# Mutations in a minibinder designed against a DUF211 protein

The target was a DUF211 domain-containing protein from Halobacteria.

Target sequence: MAAVRRLVIDVLKPHDPPLLTFTKQLAEIESVEGVTSSLIELDQEVQNIKLTFESDDLDFEAIDETIENLGGSVHSVDQVACGDSVVTDRRTLQDG

Starting binder sequence: SDELERELRAALSRLADRLRAKGRNYPREVLQLMMLEQLLRFARDRGIGFDVTMRSGDGIEPRTDQPEVVAPLVPTFREVFRELARAYYAQQ

Modelled complex:
């Protein structure tokens, strides 16, 4: 069953809440099994951070809503991986 | 297959309307990801299997054991997304 397994995004957030709190809130989302955050750069008003999410079935709408509630916004989507985690080596019928 | 394509278009169009109503300033890739998420749900609900990877700036490139079913969904996805993006960014 196809689902979003990994999501790598760049996020612009205000300095508050701090990165640790921000990341913990994202980790509490039911569909998120793991999240890693890295600070890319910052200025006087915002932080640009890279987030990597992993799960059996990520809910991006929930992730986006949580980021918005914390004052941030998704700036870009670097990678999305979708597939069946049980049977991931799928071959097309034309490869035969 | 024409009915499946029409059902997908309807589902994506409803999502597009909802996203426009939110009034947020989403980047193009975020809109595309939300539309892809809807496509995945649509396919899952109907037992249609495919894998896909999307990278920044790229469209979707599905792989599937059911090419007759999946092949028309990609153009429908692209058409609706193009319409959404055009309308969405016309408002500045």
């Amino acid at each position: 069953m196809a689902a979003v397994r990994r999501l790598v995004i760049d996020v612009l957030k205000p300095h508050d809440p701090p990165l640790l709190t921000f990341t913990k809130q994202l980790a509490e989302i039911e569909s998120v099994e793991g999240v890693t955050s890295s600070l890319i750069e910052l200025d006087q008003e915002v932080q640009n951070i890279k987030l990597t999410f992993e799960s059996d079935d990520l809910d991006f709408e929930a992730i986006d809503e949580t980021i918005e509630n914390l004052g941030g916004s998704v700036h870009s989507v670097d990678q999305v991986a979708c597939g069946d985690s049980v049977v991931t080596d799928r071959r097309t019928l034309q490869d035969g | 297959s024409d009915e499946l394509e029409r059902e997908l278009r309807a589902a994506l169009s409803r999502l597009a309307d909802r996203l426009r109503a939110k009034g947020r300033n989403y980047p193009r890739e975020v809109l595309q990801l939300m539309m892809l998420e809807q496509l995945l749900r649509f396919a899952r609900d109907r037992g249609i299997g495919f894998d896909v990877t999307m990278r920044s700036g790229d469209g979707i490139e599905p792989r599937t054991d059911q090419p007759e079913v999946v092949a028309p969904l990609v153009p429908t996805f692209r058409e609706v997304f193009r319409e959404l993006a055009r309308a969405y960014y016309a408002q500045q």

All structures and mutational effects were computed, and none was measured experimentally.

## Arg18Phe, Tyr26Trp, Glu37Gln and Asp51Asn

With phenylalanine in place of Arg18, tryptophan in place of Tyr26, glutamine in place of Glu37 and asparagine in place of Asp51, predicted affinity was lower than for the starting binder, the initial reference. Arg18 had formed a salt bridge with target Glu61, and Tyr26 a hydrogen bond with target Asp64. Losing these partners for acidic residues may have mattered, but the variant could not be placed reliably on the target.

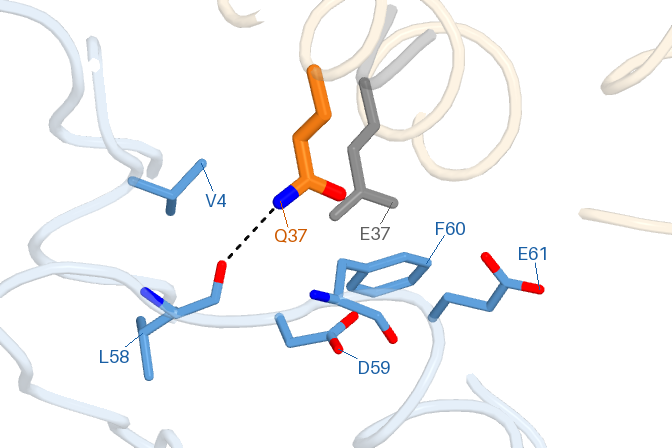
Glutamine (orange) in place of Glu37 (gray), with target Val4, Leu58, Asp59, Phe60 and Glu61 (blue). These views use one predicted model apiece and draw its polar contacts as dashes; only those that persist from model to model count as bonds in the text.

## Leu36Gly, Glu37Asp, Arg41Glu and Asp65Leu

Combining glycine in place of Leu36, aspartate in place of Glu37, glutamate in place of Arg41 and leucine in place of Asp65 was computed to be unfavorable. In the binder's second helix, Leu36 had rested against target Cys82, and Glu37 had hydrogen-bonded to the backbone of target Phe60. Glycine removes packing and tends to weaken helices, while aspartate has less reach. Without a dependable model of the complex, both explanations remained tentative.

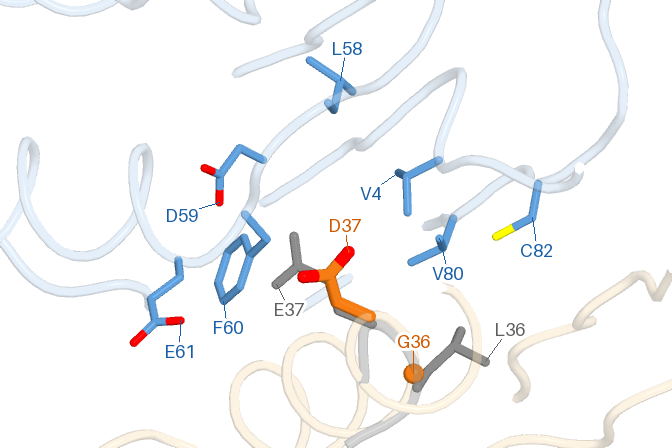
Aspartate in place of Glu37 and glycine in place of Leu36, overlaid on the reference pose, with target Asp59, Phe60 and Cys82.

## Arg18Ala, Arg24Leu, Tyr26Phe and Asp65Glu

Alanine in place of Arg18, leucine in place of Arg24, phenylalanine in place of Tyr26 and glutamate in place of Asp65 lowered predicted affinity. The mutations removed the groups behind two salt bridges (Arg18 to target Glu61, Arg24 to target Asp64) and the Tyr26 hydrogen bond. The new binding geometry was uncertain, but nonpolar side chains plausibly suited this acidic target helix poorly.

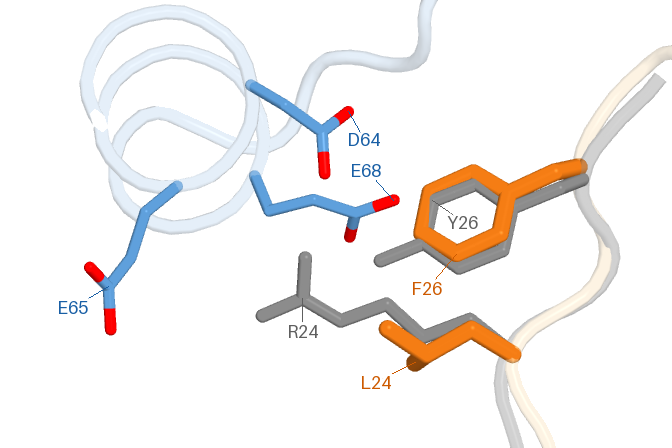
Leucine in place of Arg24 and phenylalanine in place of Tyr26, overlaid on the reference pose, with target Asp64, Glu65 and Glu68.

## Glu37Tyr and Arg63Trp

A variant with tyrosine in place of Glu37 and tryptophan in place of Arg63 had lower predicted affinity. Glu37 had lain against target Phe60, whereas Arg63, in a binder loop, had no stable contact. An aromatic ring at position 37 may have been too bulky, although no convincing complex emerged to confirm this.

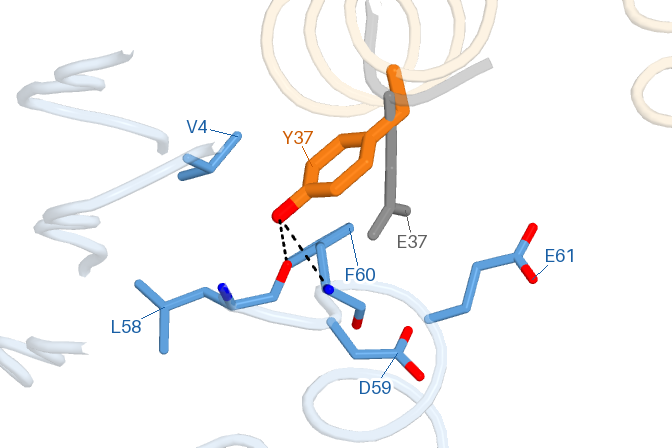
Tyrosine in place of Glu37, with target Val4, Leu58, Asp59, Phe60 and Glu61.

## Leu36Val and Phe50Trp

Valine in place of Leu36, paired with tryptophan in place of Phe50, was computed to be unfavorable. Leu36 had contacted target Cys82, and the loop residue Phe50 had only grazed target Ala2. Shortening residue 36 may again have cost packing, but the variant's placement was too uncertain to tell.

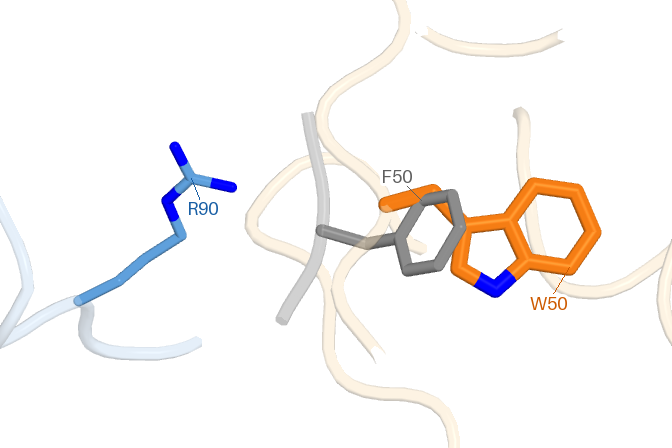
Tryptophan in place of Phe50, overlaid on the reference pose, with target Arg90.

## Asp2Arg, Glu29Ser, Val30Ala and Glu37Gln

With arginine in place of Asp2, serine in place of Glu29, alanine in place of Val30 and glutamine in place of Glu37, predicted affinity was higher, and this variant became the reference. In the second helix, Ser29 stayed against target Val77 and added a hydrogen bond to its backbone. Ala30 kept contact with target Phe60 but not Val74, and binder residue 2 remained without a stable partner.

Gln37 preserved the hydrogen bond to the backbone of target Phe60 while removing a negative charge beside target Asp59. That probably relieved repulsion, although the same mutation had appeared in an unfavorable combination and could not be credited alone.

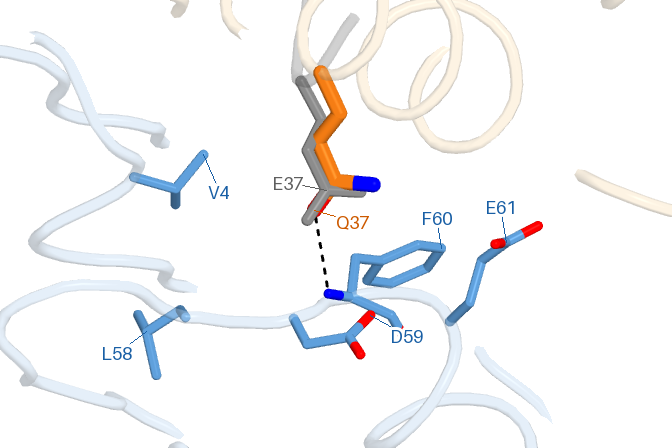
Glutamine in place of Glu37, with target Val4, Leu58, Asp59, Phe60 and Glu61.

## Arg24Leu and Leu33Ala

Leucine in place of Arg24 and alanine in place of Leu33 gave lower predicted affinity than the new reference. Arg24 had formed salt bridges with target Asp64 and Glu68, and Leu33 had nestled among target Leu7, Phe60, Val77 and Val80. No trustworthy arrangement was obtained, but lost charge pairing and an underfilled hydrophobic patch were both plausible causes.

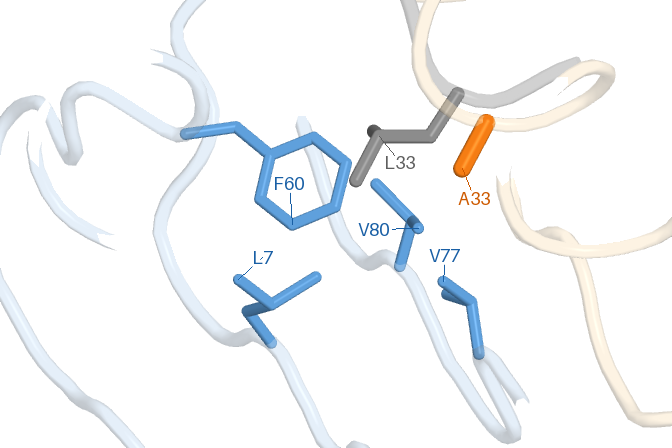
Alanine in place of Leu33, with target Leu7, Phe60, Val77 and Val80.

## Gly49Ser and Thr53Val

Serine in place of Gly49 together with valine in place of Thr53 was computed to be favorable, and both were carried forward. Ser49 gave a binder loop a new hydrogen bond to target Asp84. In the binder's strand, Thr53 had only brushed target Val80, whereas Val53 lay against target Gln79 and Ala81. Binder Pro27 also gained contact with target Val74, while Met54 lost contact with target Val77. Either the added hydroxyl or the nonpolar, strand-compatible valine could have contributed.

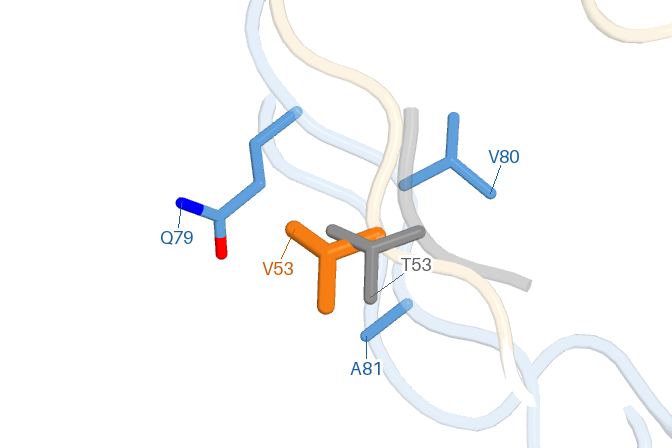
Valine in place of Thr53, with target Gln79, Val80 and Ala81.

## Arg24Lys, Leu40Phe, Arg44Tyr and Arg63Leu

For lysine in place of Arg24, phenylalanine in place of Leu40, tyrosine in place of Arg44 and leucine in place of Arg63, predicted affinity was far lower. Leu40 had fitted against target Ala3 and Cys82, while Arg44 had touched target Met1 and paired with target Asp57. Two aromatic rings may have crowded this region, and lysine may not have reproduced the Arg24 salt bridges. The new contacts could not be assigned reliably.

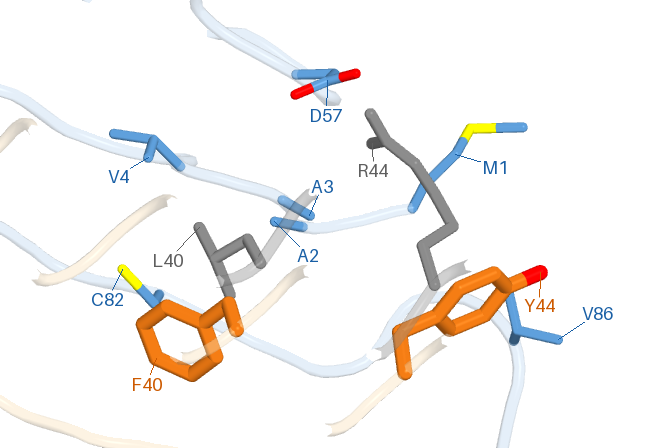
Phenylalanine in place of Leu40 and tyrosine in place of Arg44, with target Met1, Ala3, Asp57 and Cys82.

## Met34His and Ser56Lys

Histidine in place of Met34 and lysine in place of Ser56 lowered predicted affinity. His34 still contacted target Phe60 and Glu61. Lys56 retained the backbone hydrogen bond with target Asp78 and also reached target Ser76. Binder Arg41 gained a salt bridge to target Glu61 as Arg24 lost one to target Glu68. These contacts did not clearly explain the decline.

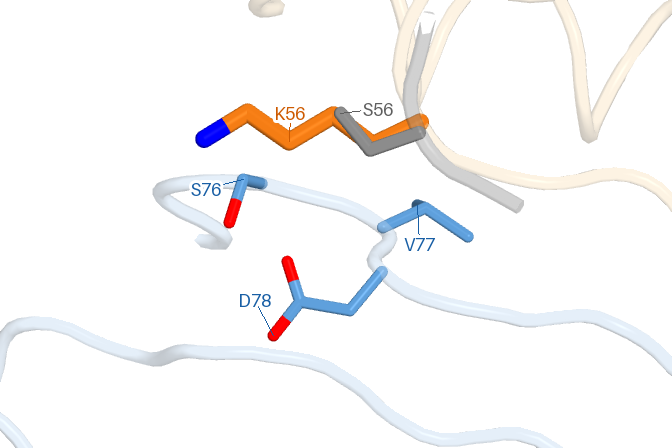
Lysine in place of Ser56, with target Ser76, Val77 and Asp78.

## Leu33Val and Val52Ala

Valine in place of Leu33 and alanine in place of Val52 raised predicted affinity, giving a new reference. Val33 still met target Leu7, Phe60, Val77 and Val80. Ala52 gave up packing against target Cys82 but kept their backbone hydrogen bond, and binder Leu40 gained contact with target Val4. Modest trimming may have let the helix settle closer, with valine at position 33 retaining bulk that alanine had lacked.

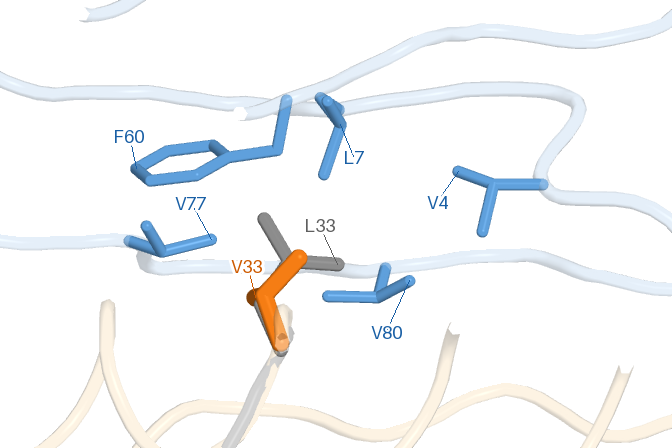
Valine in place of Leu33, with target Val4, Leu7, Phe60, Val77 and Val80.

## Met54Arg and Ser56Ile

The combination of arginine in place of Met54 and isoleucine in place of Ser56 was computed to be strongly unfavorable. The original residues had made backbone hydrogen bonds with target Val80 and Asp78, respectively, but neither replacement held a stable contact. The binder shifted, separating Leu36 from target Val80 and Leu40 from target Val4. Disrupted strand pairing probably outweighed gains such as a hydrogen bond from Tyr26 to target Asp64.

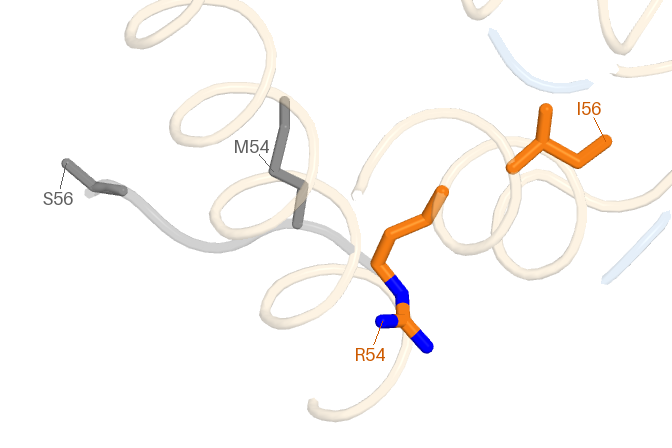
Arginine in place of Met54 and isoleucine in place of Ser56, with the reference binder overlaid on the new pose and no target residue near enough to draw.

## Lys22Arg and Ser56Ile

With arginine in place of Lys22 and isoleucine in place of Ser56, predicted affinity was much lower. Arg22, in the first helix, kept the salt bridge to target Glu61 and added one to target Asp64, but Ile56 again lost contact with target Asp78. This recurrence implicated isoleucine without isolating it. Because lysine at position 56 had preserved the backbone bond, branching near the backbone was a likelier obstacle than size alone.

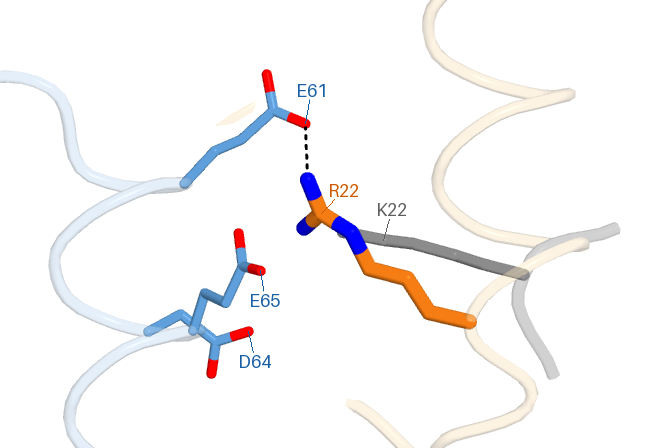
Arginine in place of Lys22, with target Glu61, Asp64 and Glu65.

## Arg24Met and Asp51Lys

Methionine in place of Arg24 and lysine in place of Asp51 sharply lowered predicted affinity. Met24 lost the salt bridge to target Asp64 and scarcely reached target Glu68. Lys51 remained against target Gly83 and removed a like-charge pairing with target Asp84, but forfeited the hydrogen bond to that residue's backbone. The lost polar contacts in these binder loops apparently mattered more than the relieved repulsion.

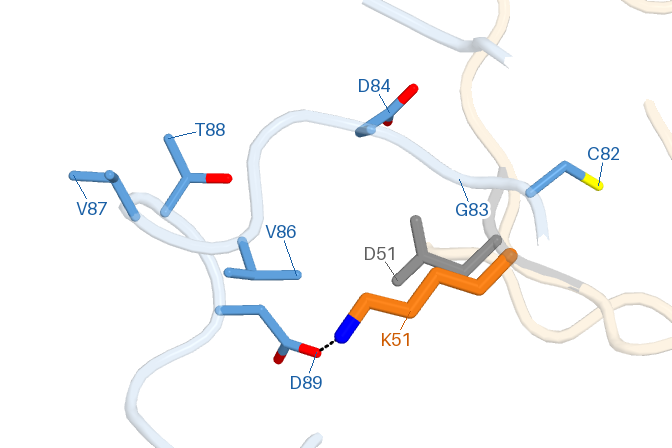
Lysine in place of Asp51, with target Cys82, Gly83, Asp84 and Asp89.

## Leu15Tyr and Arg20Leu

Tyrosine in place of Leu15 and leucine in place of Arg20 left predicted affinity essentially unchanged and were not retained. Neither first-helix position had engaged the target steadily, and Leu20 still did not. Tyr15 formed a hydrogen bond with target Glu61, perhaps offset by the loss of one between binder Arg44 and the backbone of target Ala2.

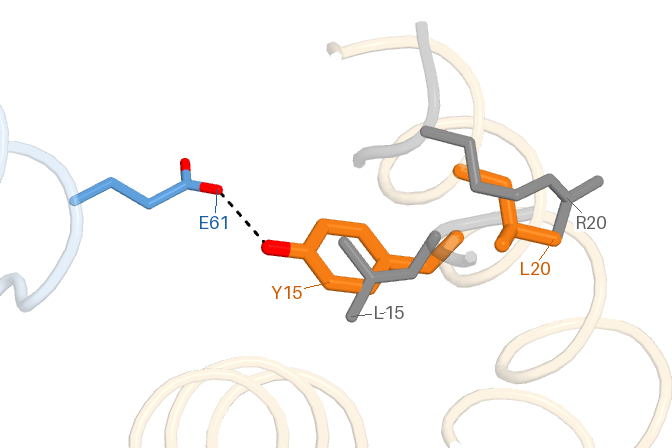
Tyrosine in place of Leu15 and leucine in place of Arg20, with target Glu61.

## Ser29Tyr, Arg44Ile, Phe50Ala and Asp51Phe

Together, tyrosine in place of Ser29, isoleucine in place of Arg44, alanine in place of Phe50 and phenylalanine in place of Asp51 were computed to be highly unfavorable. Binder positions 29, 44 and 51 lost hydrogen bonds to the target backbone at Val77, Ala2 and Asp84, respectively, while Ala50 remained peripheral. The binder moved, bringing Tyr29 against target Val74, Ile44 against target Gly83, and Phe51 against target Gln79, Ala81, Val87 and Thr88. This packing apparently could not replace the polar anchors.

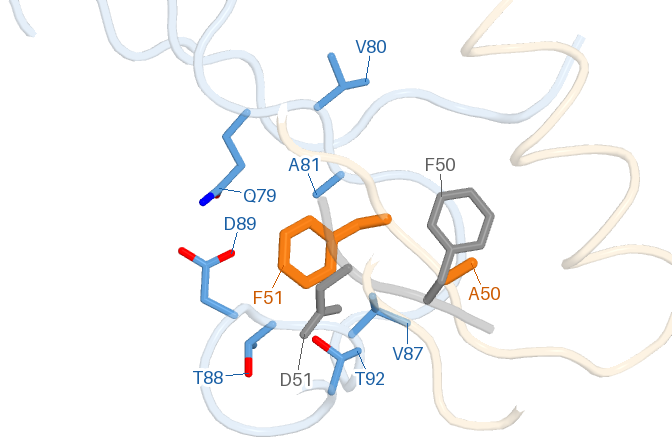
Phenylalanine in place of Asp51 and alanine in place of Phe50, with the reference binder overlaid on the new pose near target Gln79, Ala81, Val87 and Thr88.

## Final design and target preferences

The best design carried Arg2, Ser29, Ala30, Val33, Gln37, Ser49, Ala52 and Val53, and its predicted affinity was far higher than that of the starting binder. Its interface was modelled with confidence.

Final binder sequence: SRELERELRAALSRLADRLRAKGRNYPRSALQVMMLQQLLRFARDRGISFDAVMRSGDGIEPRTDQPEVVAPLVPTFREVFRELARAYYAQQ

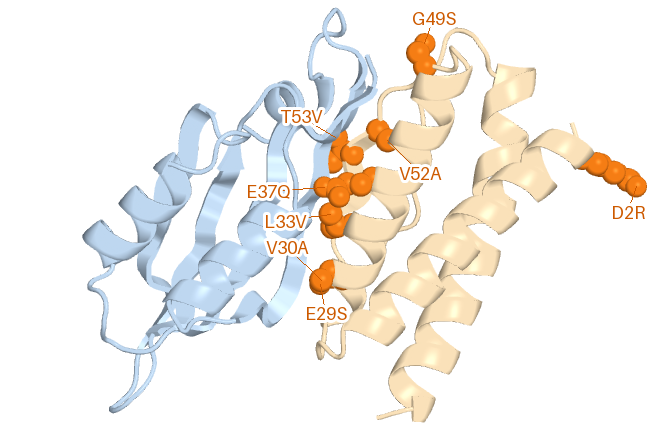
The final complex, with the target pale blue, the binder pale orange and side chains differing from the start as orange spheres.

The predictions favored a binder helix with moderately sized nonpolar side chains: Ala30, Val33 and Met34 around target Phe60, and Leu36 and Leu40 against target Cys82. Neutral polar Ser29 and Gln37, together with Arg44, bonded to the target backbone. Basic Arg18, Lys22 and Arg24 complemented target Glu61 and Asp64. Binder residues 52, 54 and 56 paired through their backbones with target Cys82, Val80 and Asp78, supported by nonpolar Val53 and by hydrogen bonds from Ser49 and Asp51 to target Asp84.

Since mutations were always combined, preferences at single positions remained inferences. The predictions argued against removing the binder's basic residues facing the acidic helix, shortening Leu36, reducing position 33 to alanine, placing aromatic rings at 29, 37, 40, 44 or 51, and disturbing the backbone pairing with arginine at 54 or isoleucine at 56.